# Minibinder substitutions at the interface with a GIY-YIG nuclease family protein

The target is a GIY-YIG nuclease family protein.

Target sequence: MKGIYVLIILVDKNIDVNVGALGKISFKKGLYAYVGSAQNNLEKRVKRHFKKHKRSFWHIDYLLLKTHVKIVKVFYKDAGKAEECRVAEELNRKGAPITGFGSSDCKCKSHLIRIKDYWFLKESMEEMNS

Starting binder sequence: NNYGLDVEDLYYAVKVLGSVEGILALVVDYFPEPRANREIRALRRRLRASRLSDAEKRRRIAALIARLDRERQQQ

Computed backbone of the complex, before any changes:
């Protein structure tokens, strides 16, 4: 299927990560939300994010390969670019965006945002079962 | 399966996350059973309505985690 997804990521220790061309980024411990999409096979794209042995292609790959970083929840929705951008924009307003993170045509500052909670996602998106 | 969460992650979250709401979101996802989920959501409502300190709220959340974990182990 195609759609948009949000990864909820727990960073359990302050870490520095070299994120490709973005350079070194410091990540405070806490919760983060990453907004992505898949045009073909959303489940396969999400499963790839859980792999610990992969080449780093997207900015998020550099973060997810670190030992103090784990995905703790996945949300999804059968929706397109407009909804991806809307969700990213709302997250940017609610949290502290990692500026320039992720490649996107959206007007928001980032597709990776440090967040306080994710209750609104539980109300607006479908939850992928563990 | 809670995407690699274990109960130690919840206790760590209680200590270090900056938001009680963030802690509760993790706890409700860790205990998906309908009864446990209802209890966690009820606690969330009570804490939101309360004037308890952040530390007191965290203590109550930790106590609920311990009880739910204990009950799960007894099944």
């Amino acid at each position: 299927m195609k759609g948009i997804y949000v990864l909820i990521i727990l960073v359990d220790k302050n870490i520095d990560v070299n994120v490709g061309a973005l350079g070194k980024i410091s990540f405070k411990k806490g919760l983060y939300a990453y907004v992505g999409s898949a045009q073909n096979n959303l489940e396969k794209r999400v499963k790839r994010h859980f792999k610990k042995h992969k080449r780093s292609f997207w900015h998020i790959d550099y973060l997810l390969l670190k030992t103090h970083v784990k995905i703790v929840k996945v949300f999804y929705k059968d929706a397109g670019k407009a909804e991806e951008c809307r969700v990213a924009e709302e997250l940017n307003r609610k949290g502290a965006p990692i500026t320039g993170f992720g490649s996107s045509d959206c007007k928001c500052k980032s597709h990776l945002i440090r967040i306080k909670d994710y209750w609104f996602l539980k109300e607006s998106m479908e939850e992928m079962n563990s | 399966n809670n995407y690699g969460l274990d109960v130690e992650d919840l206790y760590y979250a209680v200590k270090v996350l900056g938001s009680v709401e963030g802690i509760l979101a993790l706890v409700v996802d860790y205990f998906p059973e309908p009864r446990a989920n209802r209890e966690i959501r009820a606690l969330r409502r009570r804490l939101r309505a309360s004037r308890l300190s952040d530390a007191e709220k965290r203590r109550r959340i930790a106590a609920l985690i311990a009880r739910l974990d204990r009950e799960r182990q007894q099944q």

All structures and binding outcomes described here are computed predictions, and none has been checked by experiment.

## Helices 2 and 3

Trial 1 introduces R41M in helix 3 of the binder and leaves predicted affinity essentially unchanged. R41 lies near the like-charged target K122, whereas methionine is neutral and rests against target W119. The exchange looks chemically favorable but brings no clear benefit here. The starting sequence remains the template, meaning the best design so far, on which each trial is built and against which it is judged.

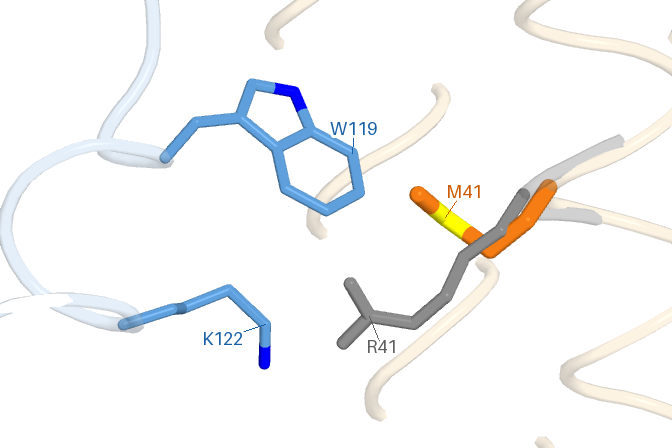
R41M beside target W119 and K122, with the old side chain in gray, the new one in orange and target residues in blue. Each close-up shows one of several predicted models, with close polar atoms joined by dashes; the text goes by what most predictions agree on, which may be fewer bonds.

In trial 2, D29W in helix 2 is predicted to weaken binding. D29 forms salt bridges with target K73 and K122 and a hydrogen bond with target Y118, although it also sits near the target's acidic E127. The tryptophan variant cannot be placed reliably on the target. A small carboxylate probably suits this lysine-flanked site better than a bulky, uncharged ring.

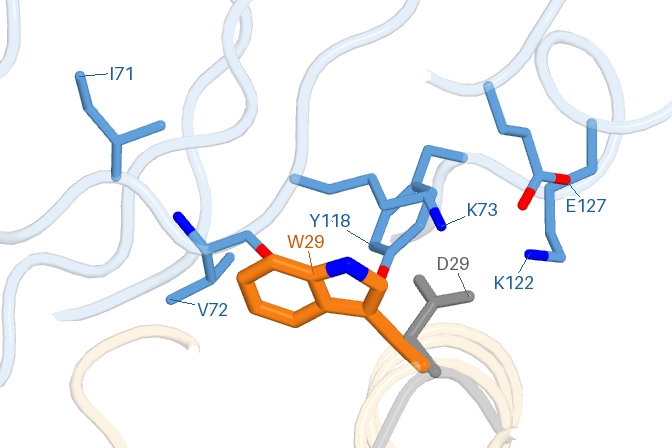
D29W, overlaid on the template's pose, with target K73, Y118, K122 and E127.

Trial 3 places G22H in the same helix, and the variant underperforms in silico. G22 makes a backbone-to-backbone hydrogen bond with target K116, and with histidine no dependable binding arrangement emerges. Such a close approach of the main chains may leave little room for a side chain, so glycine appears the better fit.

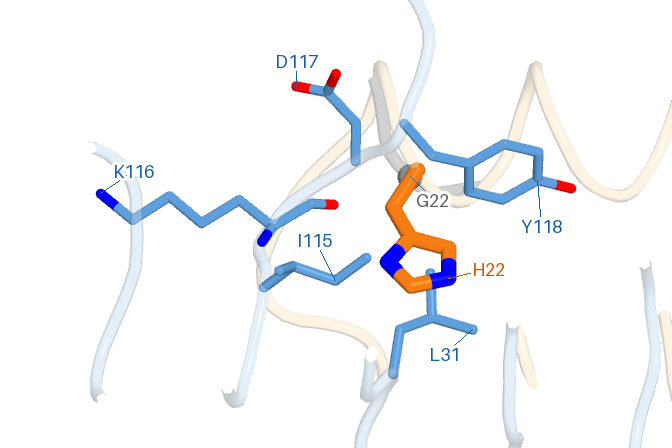
G22H, overlaid on the template's pose, with target L31 and I115 through Y118.

## The N-terminus and the loop before helix 2

N1Q, in trial 4, has no appreciable effect on predicted binding. The binder's terminal asparagine lies against target S130, while the longer glutamine only grazes target F50, and binder Y3 gains contact with target N129. These small shifts suggest that either amide is tolerated at the chain end. The template keeps N1.

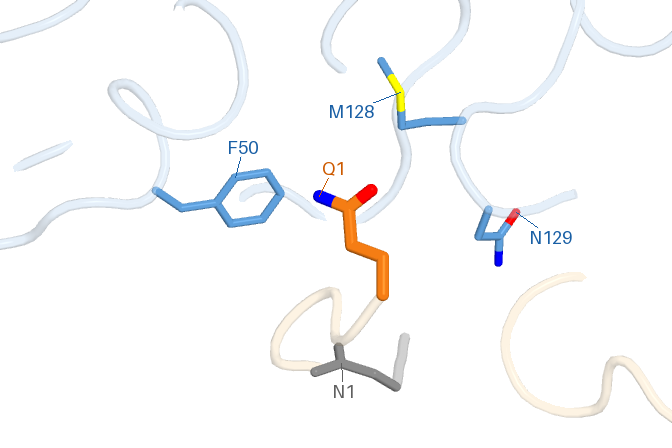
N1Q near target F50, M128 and N129, with the earlier binder overlaid on the new pose.

Trial 5 makes the substitution G18D in the loop between helices 1 and 2, and predicted affinity increases. Glycine has no persistent contact with the target, but aspartate forms a salt bridge with target R114. Pairing with this positive charge from a previously unengaged position is the likely source of the gain. G18D is carried forward in the template.

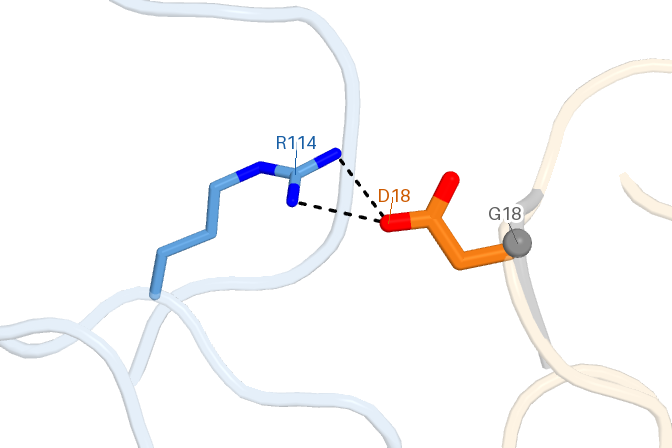
G18D with target R114.

In trial 6, D18L at the same position is predicted to impair binding severely. Leucine cannot maintain the salt bridge to target R114, and the complex no longer has a well-defined geometry. Taken together, glycine, aspartate and leucine suggest that this site benefits from negative charge and that side-chain bulk alone does not help.

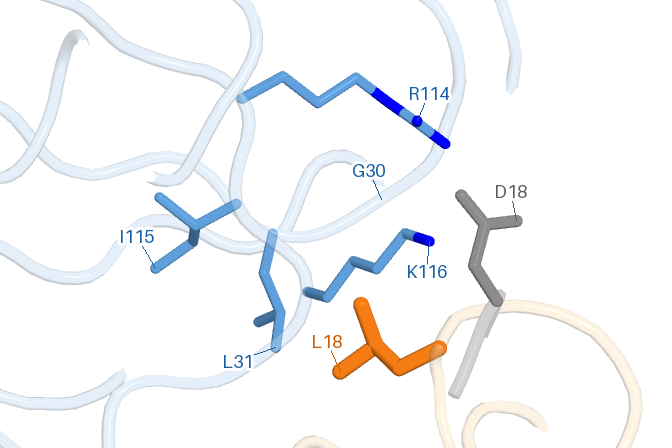
D18L, overlaid on the template's pose, with target G30, L31, R114 and K116.

## Around target Y118 and W119

Trial 7 tests R44Q in helix 3, and the modelled interaction gets much weaker. R44 lies against target W119, whereas the glutamine variant has no reliable placement. Arginine can offer an indole ring both a long aliphatic stem and a cation–π interaction, which a shorter, neutral amide probably cannot replace.

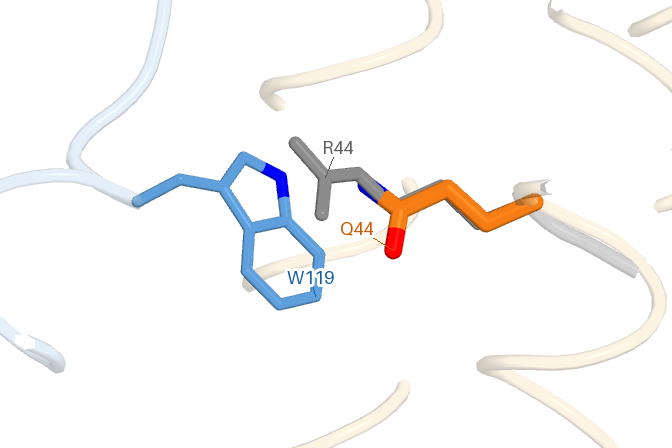
R44Q, overlaid on the template's pose, with target W119.

With R44E in trial 8, predicted affinity decreases sharply. The substitution shortens the side chain that meets target W119 and reverses its charge, and the binder's position is again uncertain. Because neutral glutamine also fares badly, the loss of arginine is a more likely cause than the negative charge itself.

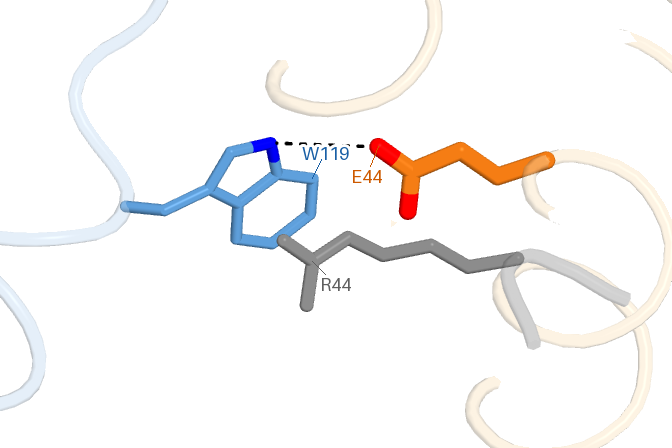
R44E with target W119.

Trial 9 introduces L26E in helix 2 and is predicted to weaken binding greatly. In the template, L26 nestles among target L31, V72 and Y118, and its backbone hydrogen-bonds to Y118. No trustworthy arrangement is found for the glutamate variant. Burying a carboxylate against this largely nonpolar patch would probably cost it its hydration with little in return.

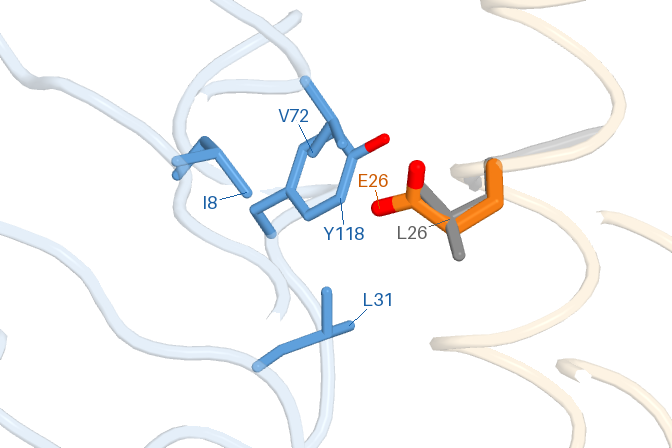
L26E, overlaid on the template's pose, with target I8, L31, V72 and Y118.

## The start of helix 1 and the nonpolar contacts

In trial 10, D6T in the loop leading into helix 1 is predicted to strengthen binding substantially. Neither residue makes a lasting contact with the target. The only contact gained is between binder D29 and target Y118, and it was already seen in the starting model, so the contacts do not explain the size of the effect. A change in loop conformation or net charge is possible. D6T joins G18D in the template.

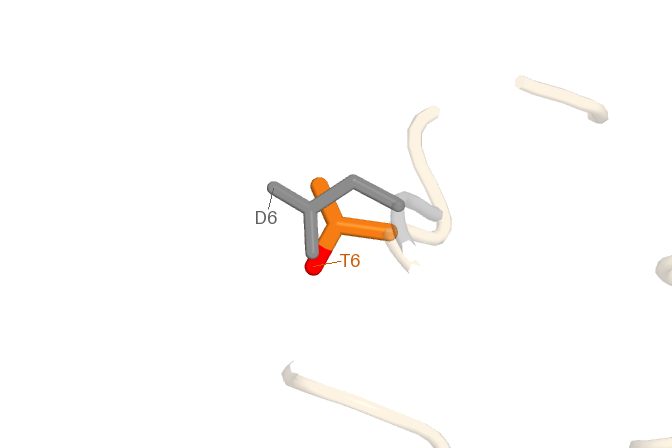
D6T, with no target residue near enough to be shown.

Trial 11 makes the helix 2 substitution L26K, which underperforms in silico by a wide margin. Leucine contacts target L31 and V72 in this template, while the lysine variant lacks a well-defined binding mode. Both charges are thus poorly tolerated at position 26, which points to a need for a hydrophobic side chain.

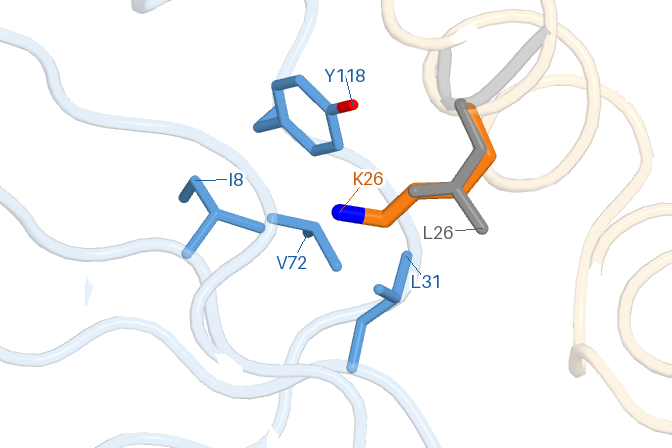
L26K, overlaid on the template's pose, with target I8, L31, V72 and Y118.

Trial 12 applies R41M to the current template and is predicted to improve binding. As in trial 1, a positive charge near target K122 is removed and methionine settles against target W119. Reduced repulsion and added nonpolar contact plausibly contribute. The same substitution was neutral before G18D and D6T were present, so its value seems to depend on the background, in a way the local contacts do not reveal. R41M is retained.

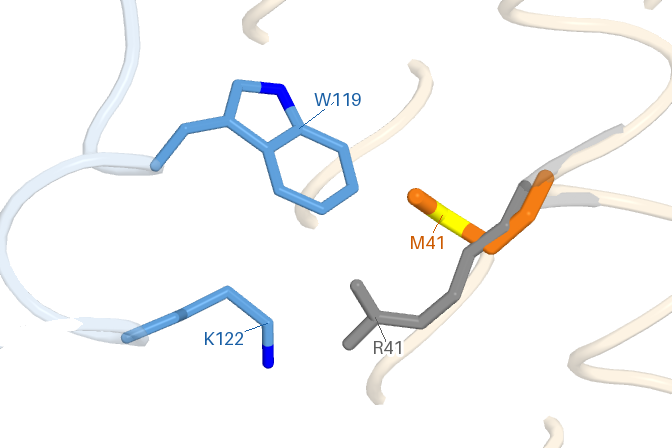
R41M with target W119 and K122.

In trial 13, E8A in helix 1 leaves the modelled interaction about as strong as before. Neither glutamate nor alanine engages the target consistently, which fits a position with little role at the interface. Removing an acidic residue from this region is evidently not always enough to help. The template keeps E8.

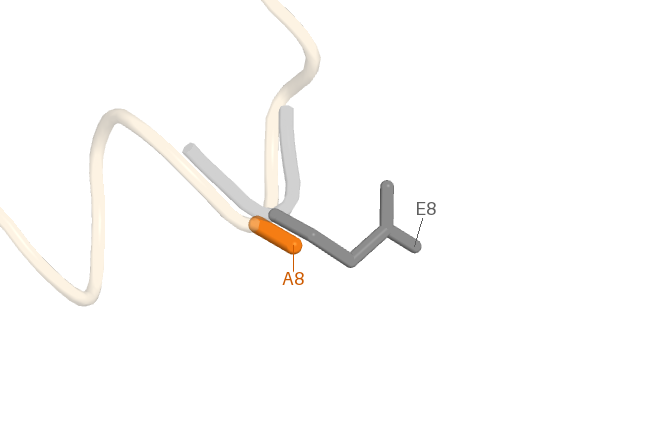
E8A, with no target residue within drawing distance.

## Helical faces opposite target W119 and D12

Trial 14 introduces A25M in helix 2, and predicted affinity decreases steeply. A25 fits against target Y118 and W119, with a hydrogen bond from its backbone to Y118. The methionine variant cannot be positioned with any certainty. The space beside these aromatic residues may accommodate little more than a methyl group.

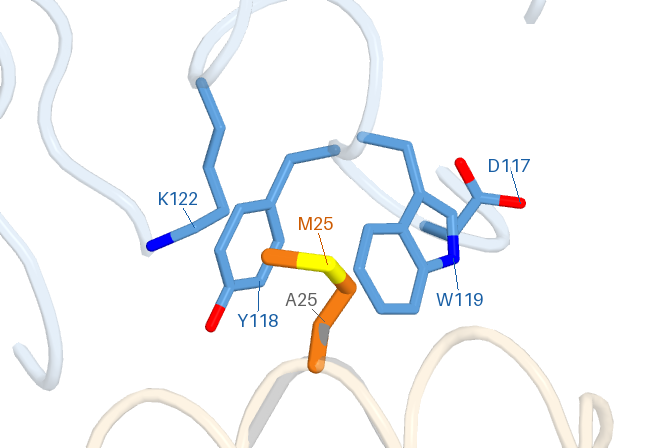
A25M with target D117, Y118, W119 and K122.

R44F, in trial 15, is predicted to impair binding heavily. Unlike arginine, phenylalanine keeps no stable contact with target W119, although binder L24 now touches that residue. Farther away, binder Y3 gains target N129 but loses target V72 and K73 and its hydrogen bond to the M128 backbone. An aromatic ring thus joins glutamine and glutamate as a poor replacement, suggesting that arginine's reach, its positive charge or both matter here.

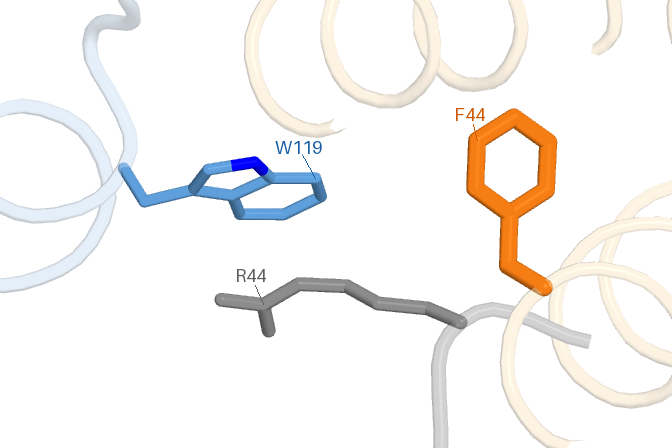
R44F with target W119.

Trial 16 places Y12T in helix 1, and the variant outperforms the template in silico. Y12 touched target D12 in the starting design but has no persistent contact in the current template, whereas threonine sits against D12. Elsewhere, binder Y3 trades contact with target V72 and K73 for M128 and N129, and binder L26 loses contact with target L31. The smaller side chain may fit better beside the target loop, though the wider adjustments could also contribute. Y12T is carried forward.

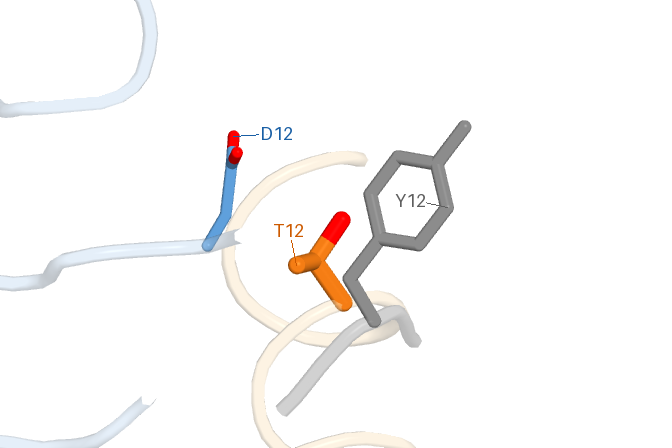
Y12T with target D12.

In trial 17, A25Q makes the modelled interaction far weaker. Glutamine still contacts target Y118 and W119 and hydrogen-bonds to their backbone. However, the hydrogen bonds from the binder's backbone at positions 25 and 26 to Y118 are no longer seen. The longer side chain probably disturbs the seating of helix 2, at a cost its new polar contacts do not repay.

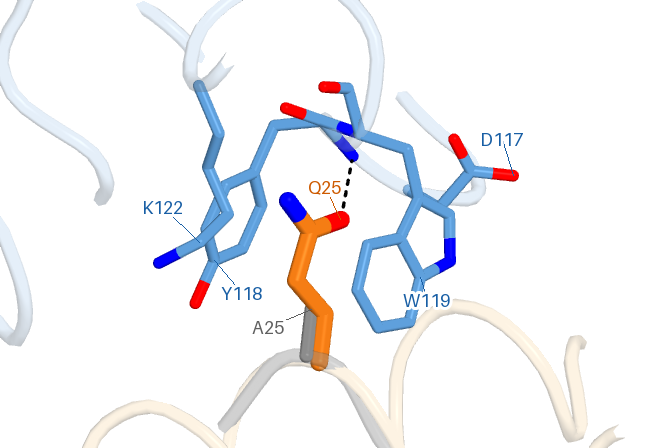
A25Q with target D117, Y118, W119 and K122.

Trial 18 repeats A25M, now with T12 present, and is predicted to weaken binding greatly. This time methionine can be placed, touching target Y118 and W119 and reaching K122. As with glutamine, the backbone hydrogen bonds from binder positions 25 and 26 to Y118 disappear. Polar and nonpolar replacements behave alike, so size is the likely constraint.

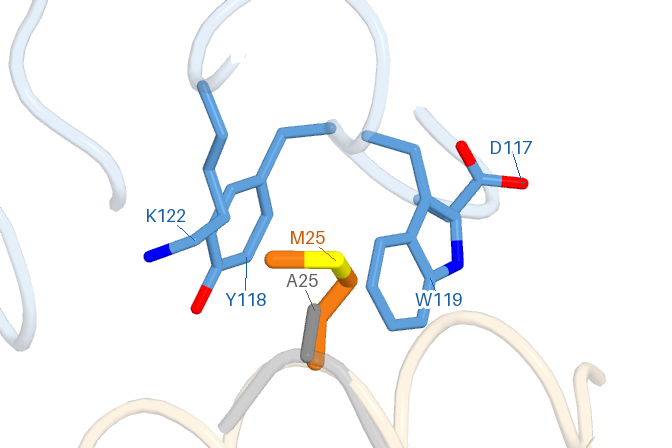
A25M in the T12 background, with target D117, Y118, W119 and K122.

## The N-terminal loop

Trial 19 tests Y3L in the binder's N-terminal loop, and predicted affinity stays about the same. Tyrosine contacts target F50, V74 and M128 through S130, and hydrogen-bonds to the backbone of M128 and N129. Leucine gives up those bonds but still meets F50, V74 and S130 and adds K73. Nonpolar contact may therefore supply much of what this position contributes. The template keeps Y3.

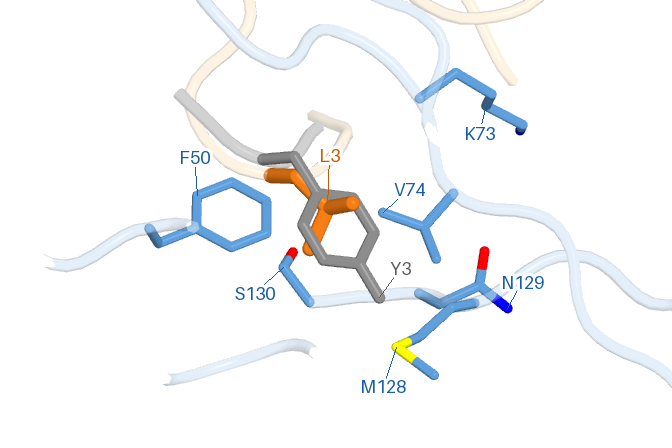
Y3L with target F50, K73, V74 and M128 through S130.

## The interface as a whole

The best design in the series carries D6T, Y12T, G18D and R41M. It outperforms the starting design in silico by a large margin, and its interface is modelled with confidence.

Final binder sequence: NNYGLTVEDLYTAVKVLDSVEGILALVVDYFPEPRANREIMALRRRLRASRLSDAEKRRRIAALIARLDRERQQQ

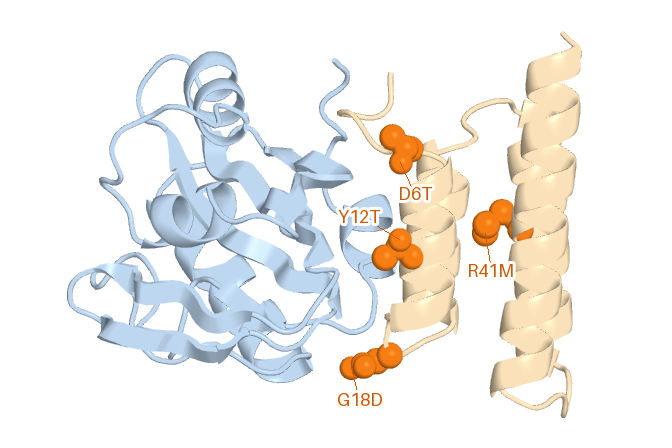
The final complex, with the target in pale blue, the binder in pale orange and the side chains that differ from the start as orange spheres.

The predictions favor a binder whose helix 2 sits close against the target's K116 to W119 segment. That means small residues, glycine at 22 and alanine at 25, along with a hydrophobic leucine at 26 facing target V72 and Y118, and an aspartate at 29 pairing with target K73 and K122. From helix 3, target W119 is best served by arginine at 44 and, in the later background, methionine at 41.

Around this core, the models favor an acidic residue at binder position 18 opposite target R114, and threonine at 12 beside target D12. Threonine at 6 is strongly favored despite making no steady target contact. Binder positions 1, 3 and 8 tolerate the substitutions tried, with either tyrosine or leucine serving at 3.

The changes to avoid, according to the predictions, are added bulk at 22 or 25, a charge of either sign at 26, a hydrophobic residue in place of the aspartate at 18 or 29, and the loss of arginine at 44.